Editing a minibinder against an RpiR family transcriptional regulator

The surface covered by the binder lay on an RpiR family transcriptional regulator from Bacillota. It combined the target's N-terminal helix with helices and loops from much later in the chain, mixing greasy side chains with polar groups. The binder had 63 residues in three helices. All structures and binding effects here came from computational prediction, not from experiments at the bench.

Target sequence: MNTVLSLIIMISQNTIRKDNMNFIASYIIDHLYEIDAMSIKTLAENCYTSTTSIIKFCQLIGFDTYAEFKKYLYSSLETRKEQLTKKCQNLQIEDLFNKIELFSQDSLDKQDLYQSVQKIVNMIIQKRSIHFYGAVFPLALVESFSEDMAIMKVPVHVHQTPFDQIDLQSNEAVNIIVTLTGRFIELNKEGFQQLCQLHQDIVLISQEVSDLKEIALQLTLPHTMNSDYDDILYILLLDLIKLSYYQFYHEHFEQRF

Starting binder sequence: SKKEELEEKADELIKRIRRADANGDSDYEIRLLLYELSMTYMLLLASDDDEEKIKKFMESMGW

This is the structural model for those sequences.
């Protein structure tokens, strides 16, 4: 886990904050590997804010100075890249399929699941950015995935529900709706319609199959034998996407971490 | 005000998360704090007096 990166992703979600901490966080997510070489003055200029605001952001997340924050961020990103490389080199996709099958109520169509995962990975390869939309609980499940994708140079932005604060720049991203039951879409129709008006690549992750024409791809969560395992199954499915993206990234960008 | 209390709670949670990380607390314990922070941010977003949105949101979570 990279706790500072998790906090930056989390802080970007507080869009009603008056001191622009969410905007600074959002900028850092988009420019993660550029921050180490960036002066406080340049960062403040690029965020349309003061150097005092940048210092306040660093203090909010437990650093006395911007220099301390930069040094920690750089070193923690390098450490996490090494850990992710070792983890992903030791993981086999079949092991993840077997774990998913253990928690699934019904037999798993591995070929269909693999094809759906590959379609999502291909969308991520093309856009190199992800926007998640969902409720608090399903959004908490994407935190580890979001960190690891950011480490692999795919910025991830997480949007608290309802959709009344949709980022119109999401045209350049894979937009993923994260839900368990699918009721999220029905109860947030206006926000979902606004997202669809952007003609986005819309992906749904849900237990219930959606017949909505606006969904470009659905990754259907298997029903579990016990609803207490829904969280585990969700995380394992996200691990399939992450590992599949890592294999592409490693093959095409080896030695570039 | 309620907004000020929730923003203070959110900032305190950020500090608790950083302390937990520095103390070597487990990823599980840190993720529980991150979940509480996420709930606090949702309540902040809802504090714009849209009680029907809050009700619909809670129903969408299966409650």

Each design applied edits to the working design, the best binder up to that point.

Under L45K, S60L and W63D, predicted affinity moved upward. In helix 2, Leu45 had rested against the target's Gln160; lysine hydrogen-bonded to it and formed a salt bridge with Asp164. In helix 3, Ser60 had hardly reached the target, whereas leucine nestled among its Ala135, Pro162, Phe184 and Leu187. Terminal Trp63 had made no lasting contact, but aspartate hydrogen-bonded to the target's Thr179, Thr181 and nearby backbone. Any of these could have helped, and all three entered the working design.

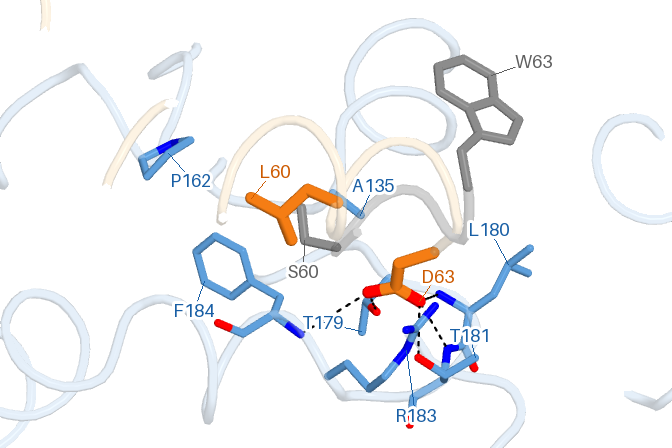
W63D and S60L near the target's Pro162, Thr179, Thr181 and Phe184, with old side chains gray, new ones orange and target residues blue. Throughout, dashed lines are the polar contacts of just the one model drawn; some don't hold up in repeat predictions, and the text doesn't count them.

Between the working design and its M61F variant, the better predicted binder was the working design. Met61 in helix 3 had touched the target's Val136, and phenylalanine also reached Phe137. However, binder Ser38 lost its hydrogen bonds to the target's Gln160, so the rigid ring may have disturbed the fit.

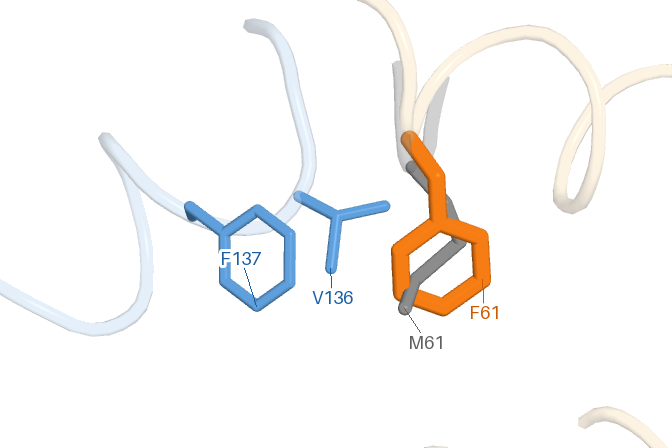
M61F beside the target's Val136 and Phe137.

With G62F introduced, modelled affinity fell sharply. Gly62, at the end of helix 3, had made a backbone hydrogen bond to the target's Arg183. Phenylalanine traded this for contact with the target's Phe137, suggesting that a bulky side chain suited the helix end poorly.

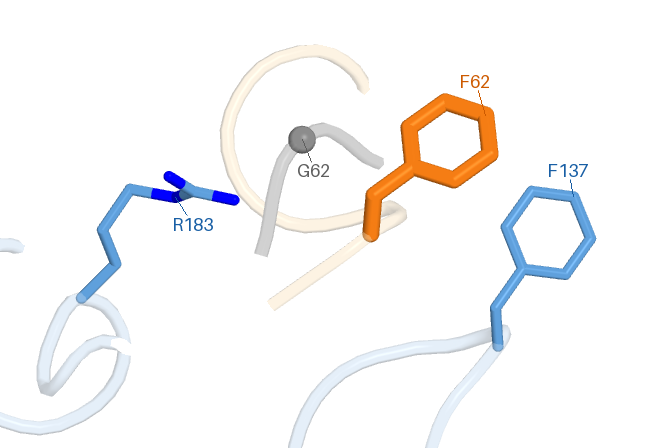
G62F with the target's Phe137 and Arg183.

Under Y41F, computed affinity dropped steeply. Both rings, in helix 2, lay against the target's Met10 and Asn14, so their contacts did not explain the loss. Removing the hydroxyl may have acted indirectly, since binder Ser38 again let go of the target's Gln160.

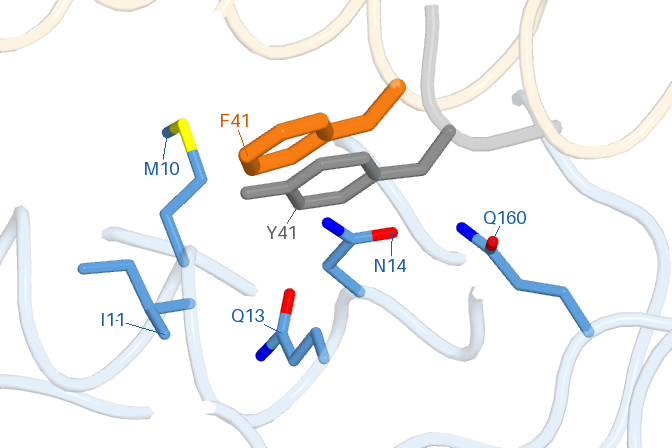
Y41F near the target's Met10, Asn14 and Gln160.

Set against a variant carrying D21H, F57L and L60N, the working design was by far the better predicted binder. Asp21 in helix 1 had hydrogen-bonded to the target's Thr3 and Tyr72, while Phe57 and Leu60 in helix 3 had covered hydrophobic residues around its Pro162. The variant could not be placed reliably, leaving its contacts unknown. A weakened hydrophobic patch was only one possible cause.

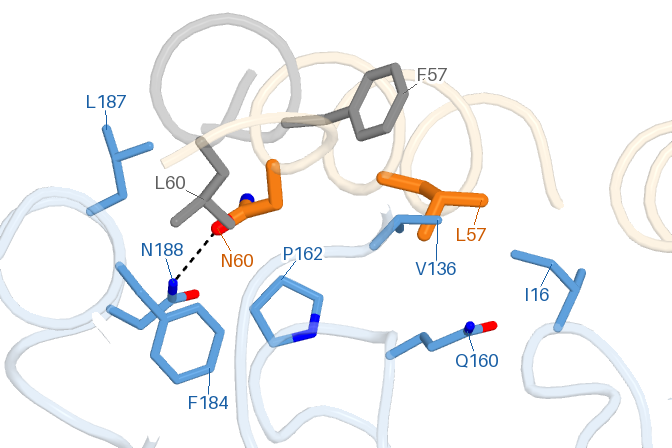
L60N and F57L near the target's Val136, Pro162, Phe184 and Leu187.

With D21E and S38Y introduced, predicted affinity rose. The longer Glu21 kept the bonds to the target's Thr3 and Tyr72 and also reached Met1 and Asn2. In helix 2, Ser38 had contacted the target's Met10 and Gln160; tyrosine extended to Val136 and Ala140 and hydrogen-bonded to their backbone. A large ring with a polar tip plausibly suited this space, though the two edits' contributions could not be separated. Both were carried forward.

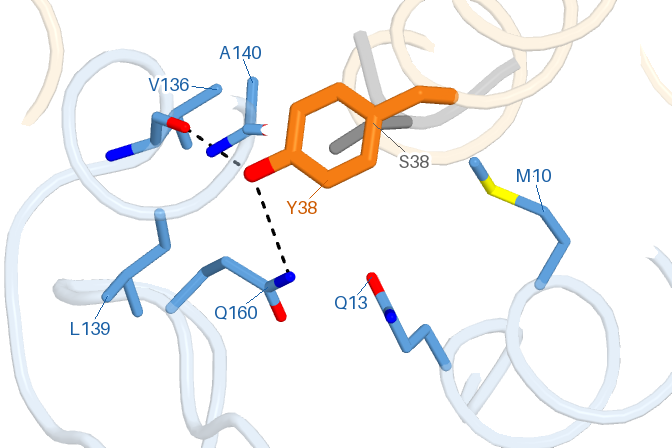
S38Y among the target's Met10, Val136, Ala140 and Gln160.

Under I17W, D49M and F57W, expected affinity moved far downward. Ile17 in helix 1 had touched the target's Thr3 and Leu7, and tryptophan spread to Met1, Val4 and Phe63. Loop residue 49 exchanged the target's Phe163 for Ile16, while Trp57 gave up Pro162 and Phe163. The binder shifted, breaking the salt bridge from its Asp11 to the target's Arg17. The added bulk may have prevented the earlier seating.

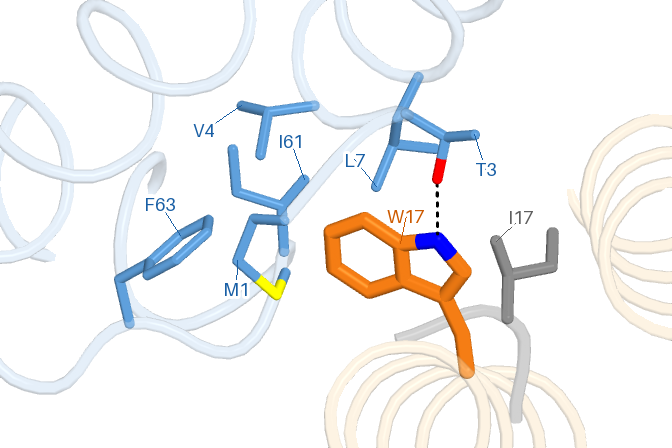
I17W near the target's Met1, Thr3, Val4, Leu7 and Phe63.

Of the working design and its A46I variant, the better predicted binder was the variant. Both side chains, late in helix 2, touched the target's Phe163, but isoleucine probably covered more of the ring. Binder Tyr35 also gained contact with the target's Phe137. The edit joined the working design.

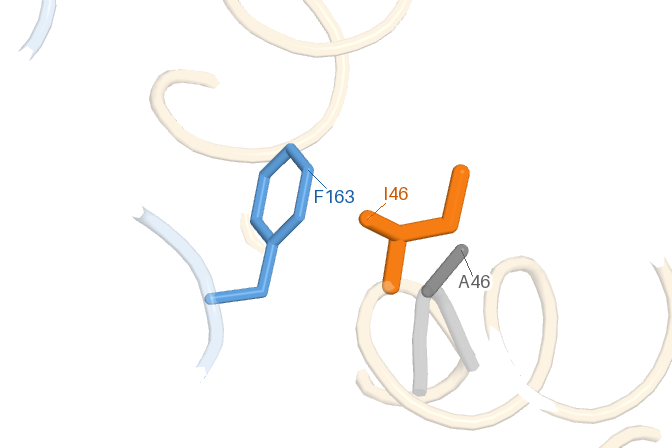
A46I beside the target's Phe163.

With Y38L, K45F and E59S introduced, computed affinity fell. Leu38 retained only the target's Met10 and Ala140. Phe45 kept most of the lysine's neighbours but could not form its hydrogen bonds or salt bridge. In helix 3, Ser59 replaced the glutamate's salt bridge to the target's Arg183 with a backbone hydrogen bond. Each edit gave up a polar interaction, so none could be singled out.

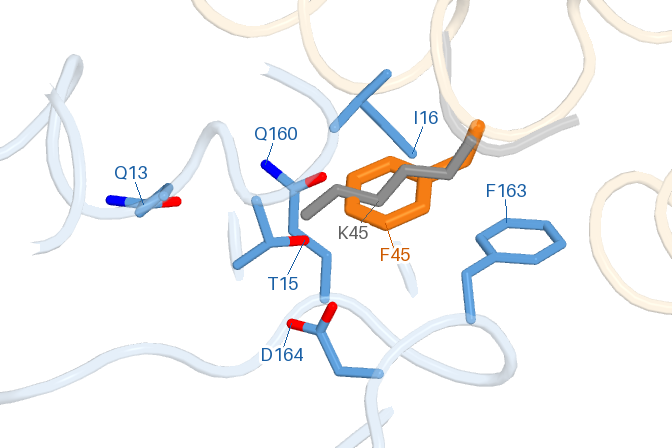
K45F near the target's Ile16, Gln160, Phe163 and Asp164.

Under I14K, predicted affinity declined greatly. Ile14 in helix 1 had sat among the target's Leu7, Ile11 and Leu60. Lysine managed only a hydrogen bond to that Leu60's backbone, and neighbouring binder residues lost contacts too. This greasy patch probably tolerated a charge poorly.

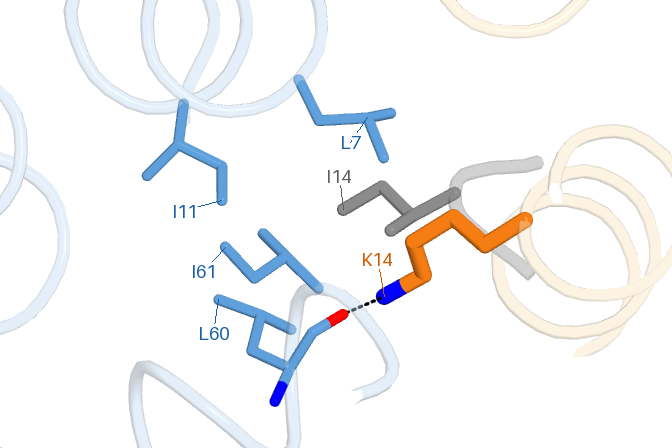
I14K with the target's Leu7, Ile11, Leu60 and Ile61.

Compared with a Y38N and L60F variant, the working design was predicted to bind better. The short Asn38 touched only the target's Met10. Phe60 kept the target's Ala135 and Leu187 and added Thr161, but lost Pro162, Phe163 and Phe184. One side chain may have been too small, the other too broad.

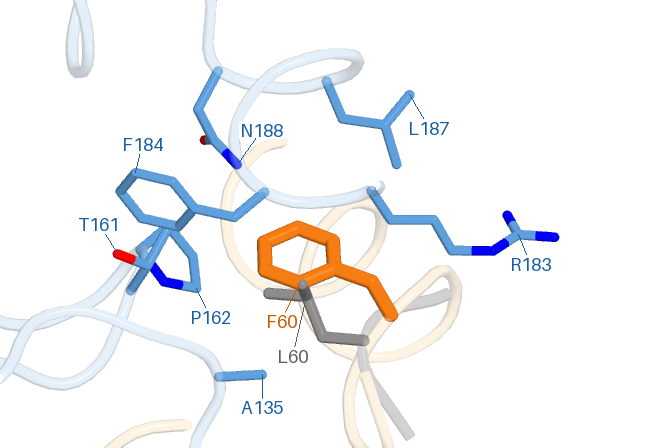
L60F near the target's Ala135, Thr161, Pro162 and Leu187.

With Y35F introduced, modelled affinity held roughly steady. Either ring in this helix 2 position rested against the target's Phe137 and Ala140, suggesting that the hydroxyl contributed little. The working design kept tyrosine.

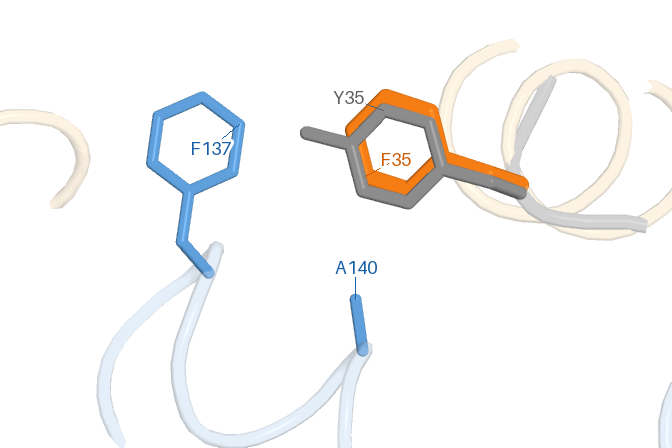
Y35F beside the target's Phe137 and Ala140.

Under K56G and D63P, expected affinity moved downward. Lys56 in helix 3 had touched the target's Phe163 and hydrogen-bonded to the Leu187 backbone; glycine made no stable contact and may have loosened the helix. Pro63, lacking a polar side chain, lost the aspartate's hydrogen bonds and only grazed the target's Thr181.

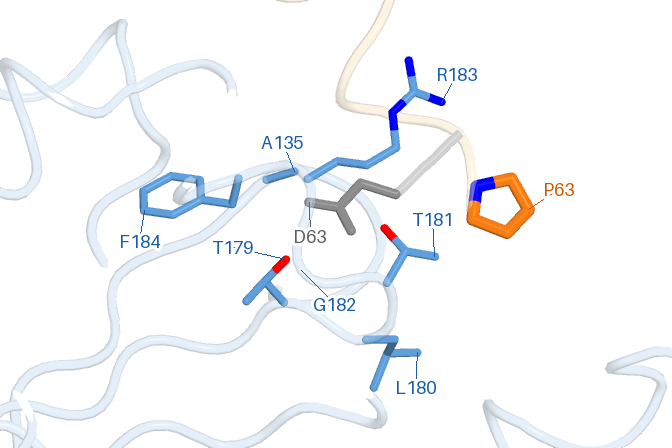
D63P near the target's Thr179, Thr181, Arg183 and Phe184.

Between the working design and a variant with R31D, Y41F and M42A, all in helix 2, predicted binding favored the working design. Asp31 lost the arginine's salt bridge to the target's Glu147. Phe41 kept the tyrosine's contacts, while Ala42 retained the target's Val136 but fell short of Gln160 and Phe163. The decline was milder than with Y41F alone in an earlier binder, so that edit's cost may have depended on context.

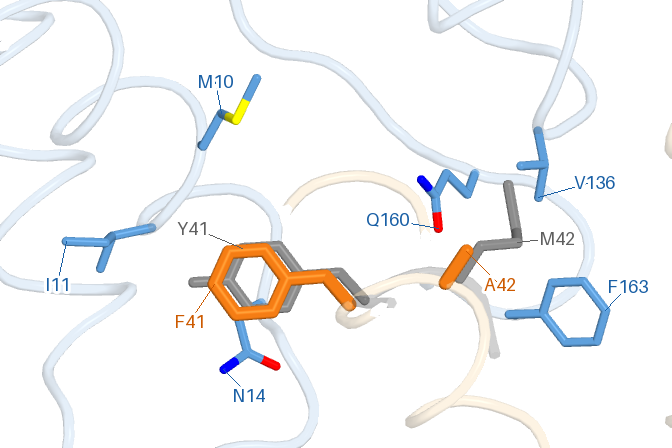
Y41F and M42A near the target's Met10, Asn14, Val136 and Phe163.

With L34M and L60I introduced, computed affinity fell. In helix 2, Leu34 had touched the target's Ser6 and Met10; methionine left Met10 for Met1 and Thr3. Ile60 kept the target's Ala135 and Pro162 but lost Phe163, Phe184 and Leu187. Both sites stayed hydrophobic, so shape probably mattered.

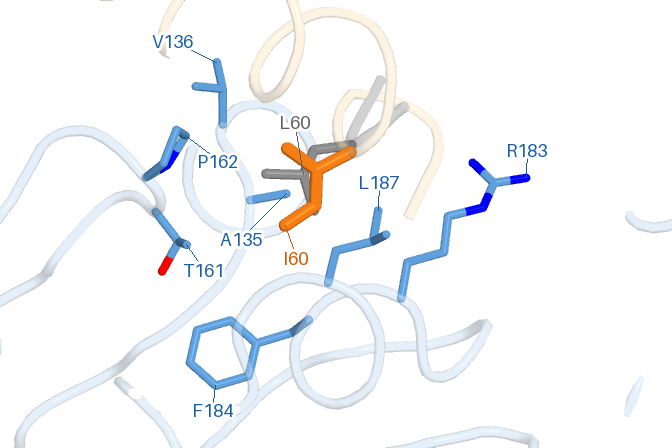
L60I near the target's Ala135, Pro162, Phe184 and Leu187.

Under Y38E and D63N, predicted affinity plunged. Glu38 hydrogen-bonded to the target's backbone at Leu139 and Ala140 but gave up Met10, Val136 and Gln160. Asn63, although aspartate's size, only brushed the target's Thr181 and Arg183. That loop may have preferred a negative charge, though the change at position 38 could also explain the decline.

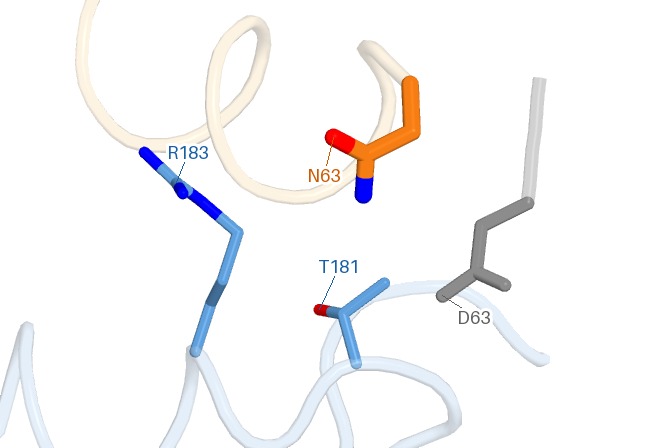
D63N beside the target's Thr181 and Arg183.

The best design overall carried D21E, S38Y, L45K, A46I, S60L and W63D. It was predicted to bind far better than the starting binder, with a confidently modelled interface.

Final binder sequence: SKKEELEEKADELIKRIRRAEANGDSDYEIRLLLYELYMTYMLLKISDDDEEKIKKFMELMGD

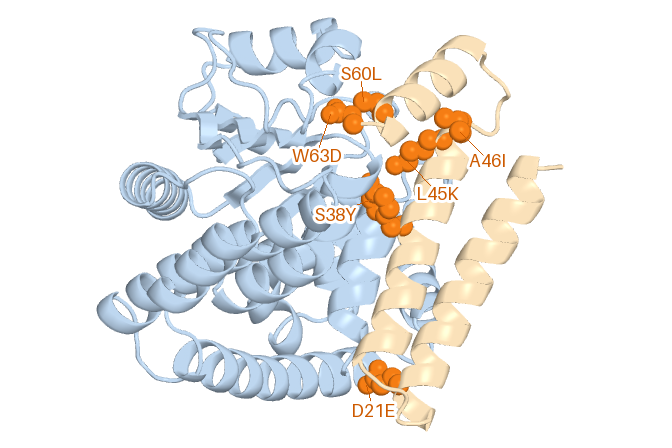
The final complex, with the target pale blue, the binder pale orange and side chains changed from the start as orange spheres.

The predictions favored a binder with closely fitted hydrophobic side chains: Ile14 against the target's Leu7 and Ile11, Ile46 against its Phe163, and Met61 against its Val136. They preferred tyrosine at binder position 41 and glycine at 62, while either tyrosine or phenylalanine served at 35.

With less certainty, because the edits came in groups, they favored Tyr38 spanning the target's Met10 and Val136, Phe57 and Leu60 near its Phe163, and well-matched polar partners. These were Glu21 for the target's Thr3 and Tyr72, Arg31 for its Glu147, Lys45 for its Asp164, Glu59 for its Arg183, and Asp63 for its Thr181 loop. The predictions argued against a charge at binder position 14, phenylalanine at 61 or 62, and combinations that stripped away those polar partners or added enough bulk to shift the binder.